The surface that this minibinder covered on a class IV adenylate cyclase from Bacillota consisted mainly of β-strands, where a hydrophobic patch of phenylalanine and isoleucine lay among acidic and polar side chains. The structures and binding effects described here, however plausible, were computed rather than measured.

Target sequence: MEKELEIKILNIDFKELESLLIAKGAEKIAHEDQQNIIVSSDKLHFENKGDYLRIRIVKDLLSNNLYKYLTLKRLKDNSEFRESEEYTIRFDDLENLKVILKNLGYGNFESNFKERYSYKYKNLRVDFDYWDKSSFPFDYVEVEALTRSDLDLFLKEFKISKENTTSKSIKELKEEYFKGI

Starting binder sequence: MNLKDLTPNELVKRFMEAMDVGEPDEEEKVIIEKKAKEFFAEAKTRPDADDIARRMAVIYRILVPDGDVDKFLQ

The binder's third helix lay across target Phe113 and paired arginines with target Asp33, Glu115 and Asp132. Its first helix reached target Phe113 and Ser134.

## Arg55→Lys

Binder Arg55, in the third helix, formed a salt bridge with target Asp132. The binding prediction for Arg55→Lys was a large loss. No reliable complex emerged. Since lysine kept the charge, arginine's reach and forked hydrogen-bonding group probably mattered.

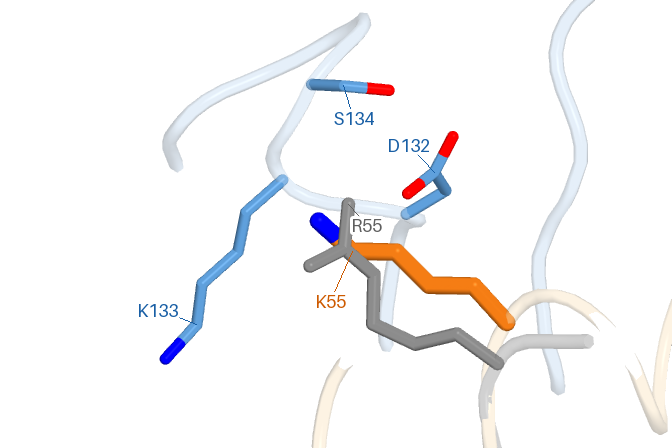
Arg55→Lys beside target Asp132, Lys133 and Ser134, with the old side chain gray, the new one orange and target residues blue. The close-ups each come from a single predicted structure, whose polar contacts are dashed; some don't hold up in repeat predictions, and the text doesn't count them.

## Met16→Trp/Arg54→Asn/Ile62→Trp

Binder Met16 touched target Phe113, Arg54 paired with target Glu115, and Ile62 nestled among target Asp33, Gln34, Gln35, Ile57 and Phe113. With these substitutions in place, predicted binding was far weaker than for the starting design. The binder's placement became uncertain, perhaps through crowding or a lost charge pair.

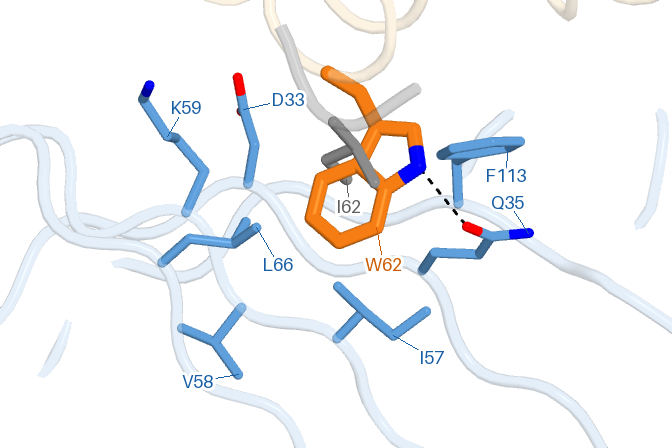
Ile62→Trp near target Asp33, Gln35, Ile57 and Phe113.

## Asn9→Ile/Val58→Ala/Ile62→Leu

Binder Asn9 rested against target Ser134, Val58 against target Asp33 and Phe113, and Ile62 on the hydrophobic patch. In this variant, modelled recognition of the target was much poorer. There was no dependable structure to show which substitution was responsible.

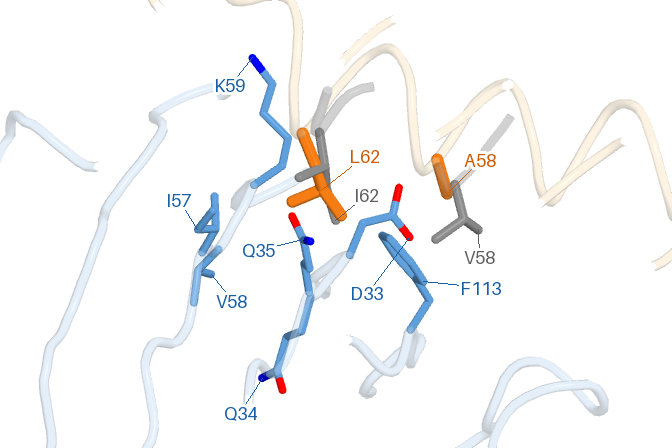
Ile62→Leu and Val58→Ala near target Asp33, Ile57 and Phe113.

## Val12→Arg/Gly22→Lys/Ile62→Leu

Binder Val12 and Gly22 only grazed target Asp132 and Glu95, respectively, whereas Ile62 sat on the patch. The computed result was a large loss of binding, with no settled arrangement. Leucine's different branching may have fitted poorly, but it was never tried alone.

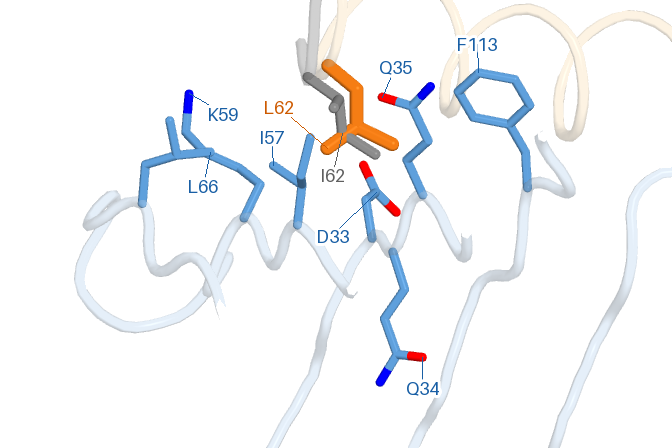
Ile62→Leu beside target Gln35, Ile57 and Phe113.

## Ile59→Met

Binder Ile59, in the third helix, leaned on target Phe113. With Ile59→Met in place, predicted binding was stronger than for the starting design. Methionine kept that contact and also reached target Asp132, plausibly because its chain is longer and more flexible. This became the best design so far.

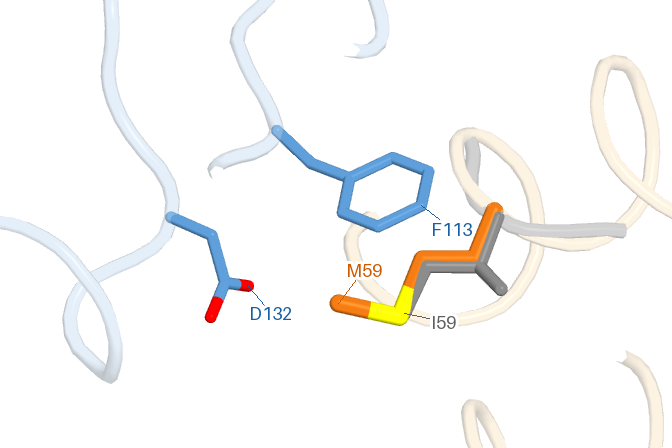
Ile59→Met with target Phe113 and Asp132.

## Lys13→Arg

Binder Lys13, in the first helix, had no persistent contact with the target. In the Lys13→Arg variant, predicted recognition was essentially unchanged. Arginine found no lasting partner either, and the substitution was set aside.

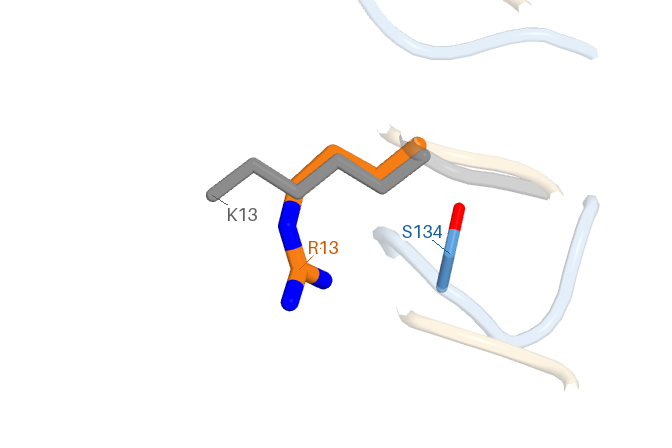
Lys13→Arg near target Ser134.

## Arg61→Val

Binder Arg61, in the third helix, made a salt bridge with target Asp33. The binding prediction for Arg61→Val was a large loss. The binder could not be placed reliably, probably because a short, nonpolar side chain could not replace that pairing.

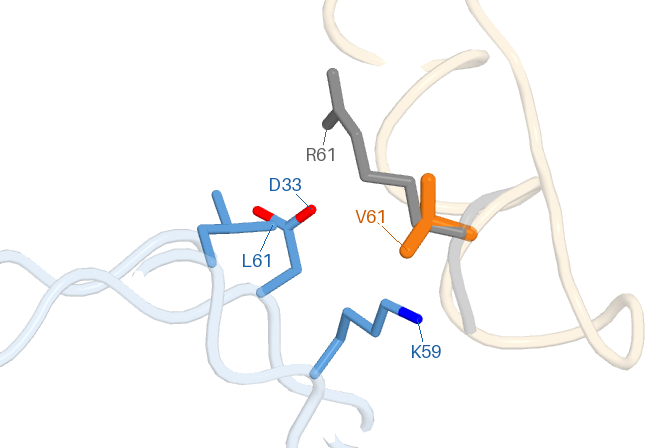
Arg61→Val, overlaid on the earlier design's pose, near target Asp33, Lys59 and Leu61.

## Arg61→Asp

This substitution reversed the binder charge that faced target Asp33. With it in place, modelled binding was far weaker than for the best design so far. The new aspartate paired with target Lys59 instead, and binder Ile62 lost touch with target Gln35. The new salt bridge apparently did not compensate, and target Asp33 may have repelled the acid.

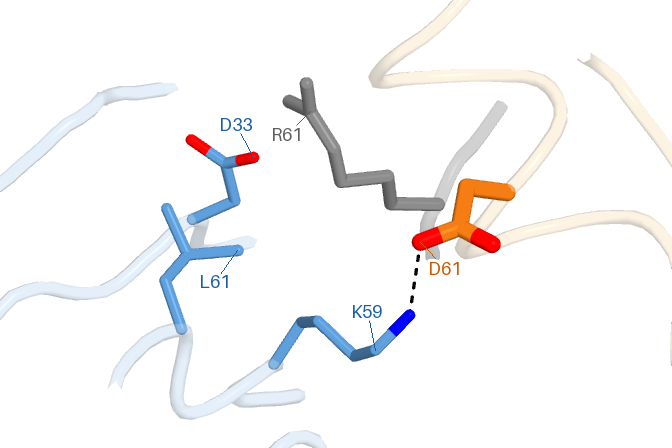
Arg61→Asp with target Asp33, Lys59 and Leu61.

## Lys29→Pro/Arg61→Gln/Ile62→Val

Binder Lys29, in the second helix, had no regular target partner, while Arg61 paired with target Asp33 and Ile62 covered the patch. In this variant, predicted recognition was much poorer, and no convincing complex formed. Either a helix disturbed by proline or the missing salt bridge could have contributed.

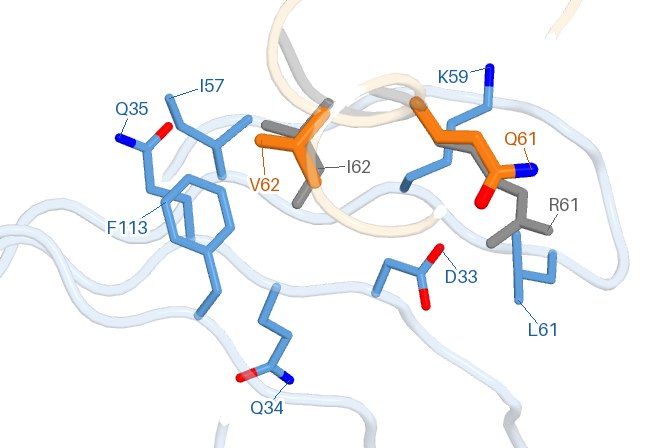
Ile62→Val and Arg61→Gln, overlaid on the earlier design's pose, near target Asp33, Ile57 and Phe113.

## Leu63→Glu

Binder Leu63, late in the third helix, lay against target Phe113. The computed effect of Leu63→Glu was a large loss of binding. No trustworthy pose remained, likely because a carboxylate is costly to strip of water beside an aromatic ring.

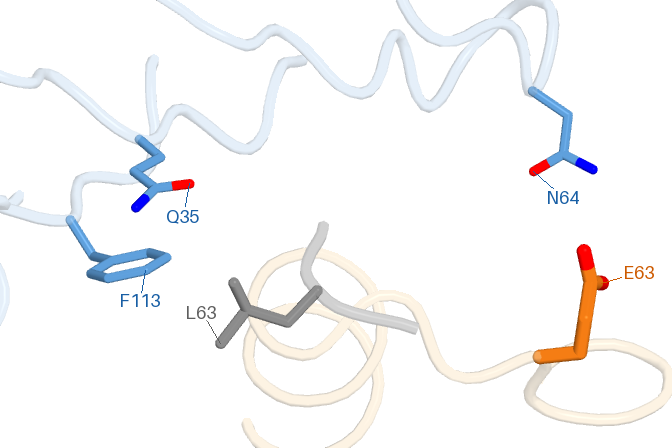
Leu63→Glu, overlaid on the earlier design's pose, near target Gln35, Asn64 and Phe113.

## Thr7→Ser/Glu33→Asp/Lys34→Glu

Binder Thr7, in a loop, and binder Glu33 and Lys34, in the second helix, made no sustained target contacts. With these substitutions in place, predicted binding was about the same as for the best design so far. The replacements also stayed off the target, which probably explained the tolerance. They were not kept.

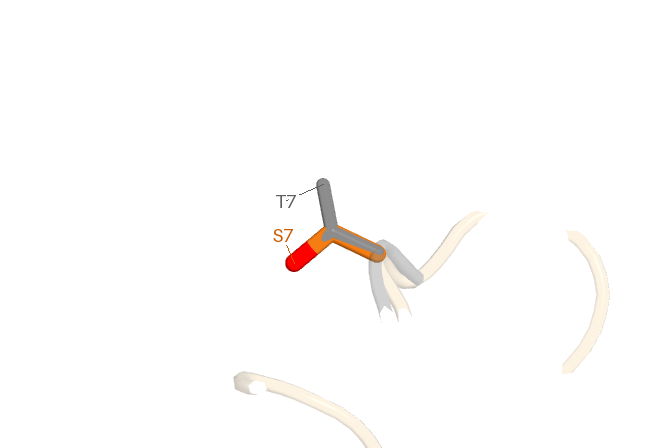
Thr7→Ser, with no target residue close enough to draw.

## Ala49→Gly/Arg61→Gln/Ile62→Ala

In the binder's third helix, Ala49 lacked a stable target contact, Arg61 paired with target Asp33, and Ile62 occupied the patch. In this variant, modelled recognition was far poorer, and the pose was unresolved. Lost charge, reduced packing and a helix loosened by glycine were all possible causes.

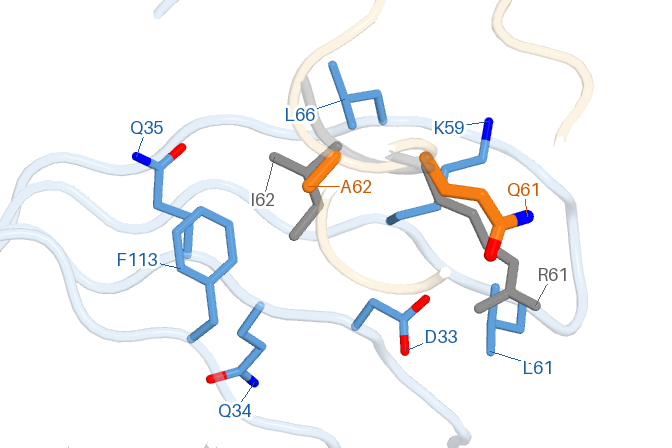
Ile62→Ala and Arg61→Gln, overlaid on the earlier design's pose, near target Asp33, Gln35 and Phe113.

## Arg54→Asn/Arg55→Phe/Leu63→Phe

Binder Arg54 and Arg55 paired with target Glu115 and Asp132, respectively, and Leu63 touched target Phe113. The binding prediction was a large loss, without a credible docked structure. Removing both positive charges from an acidic surface was a likely cause, though the added aromatic bulk could also have interfered.

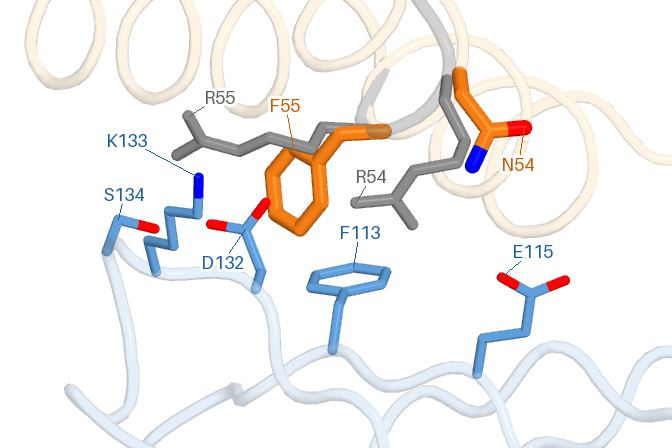
Arg55→Phe and Arg54→Asn, overlaid on the earlier design's pose, near target Phe113, Glu115 and Asp132.

## Lys13→Arg/Met16→Leu/Val58→Lys

Binder Lys13 had no consistent partner, Met16 touched target Phe113, and Val58 touched target Asp33. With these substitutions in place, predicted binding was stronger than for the best design so far, and all were carried forward alongside Met59.

Binder Arg13 now hydrogen-bonded to target Asn112 and the backbone of target Ser111, and rested on target Ser134. Binder Leu16 retained the phenylalanine contact. Binder Lys58 formed salt bridges with target Asp33 and Glu115, while binder Arg61 and Arg54 gave theirs up. Binder Val12, Asp20 and Glu23 gained contacts with target Ser134, Ser111 and Glu95, respectively. No single substitution could be credited, but since Lys13→Arg alone had been neutral, its new contacts seemed to depend on the accompanying changes.

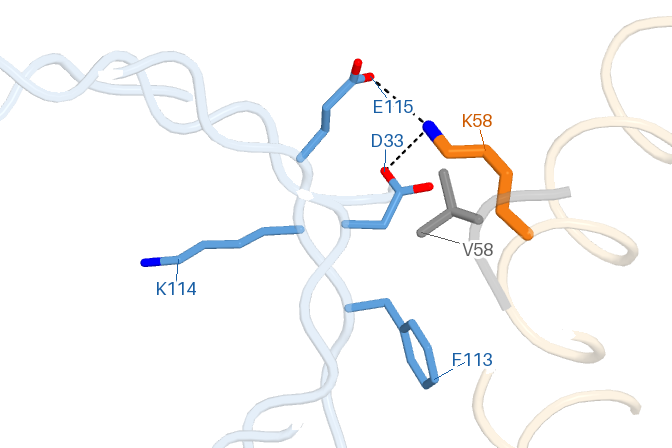
Val58→Lys with target Asp33, Phe113 and Glu115.

## Ile62→Val

Binder Ile62 now touched target Asp33, Gln34, Ile57, Lys59 and Phe113. In the Ile62→Val variant, predicted recognition was better, and the substitution was kept. Valine still met target Asp33, Ile57 and Phe113. Binder Lys58 settled against target Phe113 as binder Leu16 and Leu63 left it, the latter for target Gln35, and binder Glu23 parted from target Glu95. The smaller, still β-branched side chain may have let the helix seat more comfortably.

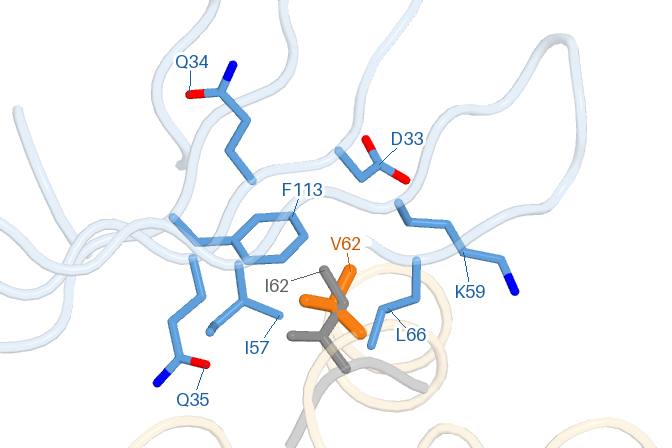
Ile62→Val among target Asp33, Gln35, Ile57 and Phe113.

## Arg13→Gln

Binder Arg13 hydrogen-bonded to target Ser111 and Asn112 and lay against target Ser134. The computed effect of Arg13→Gln was a large loss of binding. Glutamine merely brushed target Ser134, although binder Leu16 gained a contact with target Ser111. The shorter, neutral side chain apparently could not reproduce arginine's hydrogen bonds.

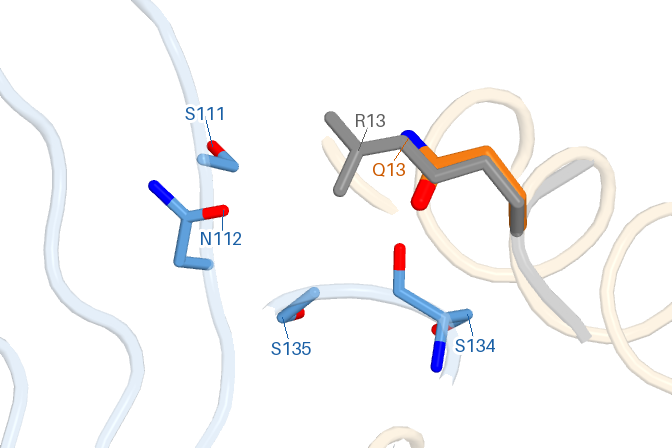
Arg13→Gln near target Ser111, Asn112 and Ser134.

## Val62→Asn

Binder Val62 sat against target Asp33, Ile57 and Phe113. With Val62→Asn in place, predicted binding was far weaker than for the best design so far. Asparagine kept only the phenylalanine contact. The first helix gained contacts, but binder Asp20 and Leu63 lost target Gln35, and binder Lys58 lost target Phe113. A polar amide probably suited the hydrophobic patch poorly.

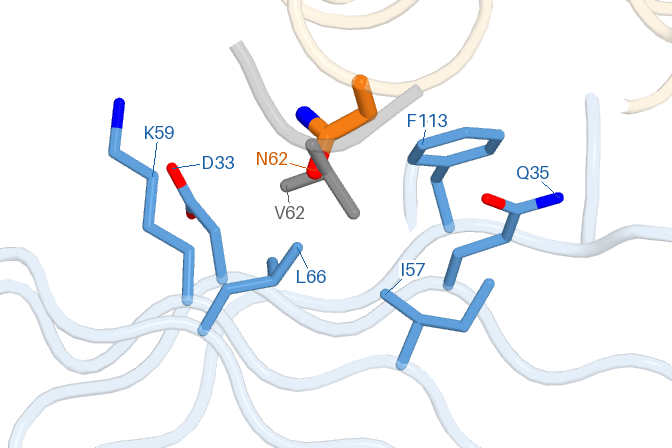
Val62→Asn beside target Asp33, Ile57 and Phe113.

## The resulting design

The best design overall carried Lys13→Arg/Met16→Leu/Val58→Lys/Ile59→Met/Ile62→Val. It was predicted to bind far better than the starting design, with a confidently modelled interface.

Final binder sequence: MNLKDLTPNELVRRFLEAMDVGEPDEEEKVIIEKKAKEFFAEAKTRPDADDIARRMAKMYRVLVPDGDVDKFLQ

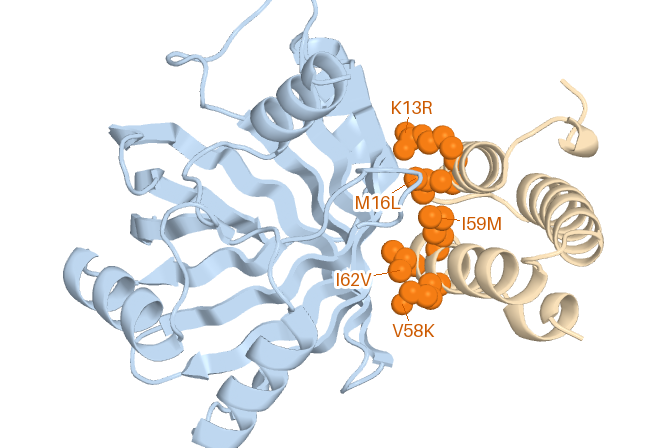
The whole final complex, with the target pale blue, the binder pale orange and side chains that differ from the start as orange spheres.

The predictions favored a compact hydrophobic center flanked by long, positively charged side chains. At the center, binder position 59 suited a flexible methionine spanning target Phe113 and Asp132, and position 62 a small, branched valine against target Ile57 and Phe113. Around them, the favored binder had Arg55 paired with target Asp132, Lys58 between target Asp33 and Glu115, and Arg13 hydrogen-bonded to target Ser111 and Asn112, although Lys58 was never tested alone. Binder Asp20 and Glu23, never varied, added salt bridges to target Lys98 and Lys68.

The predictions argued against lysine at binder position 55, glutamine at 13, asparagine at 62 and glutamate at 63. They also opposed valine or aspartate at 61, at least while that arginine supplied the salt bridge to target Asp33. Leucine, tryptophan and alanine at binder position 62 appeared only in unfavorable combinations, which was weaker evidence, since valine had also appeared in one before improving predicted binding on its own.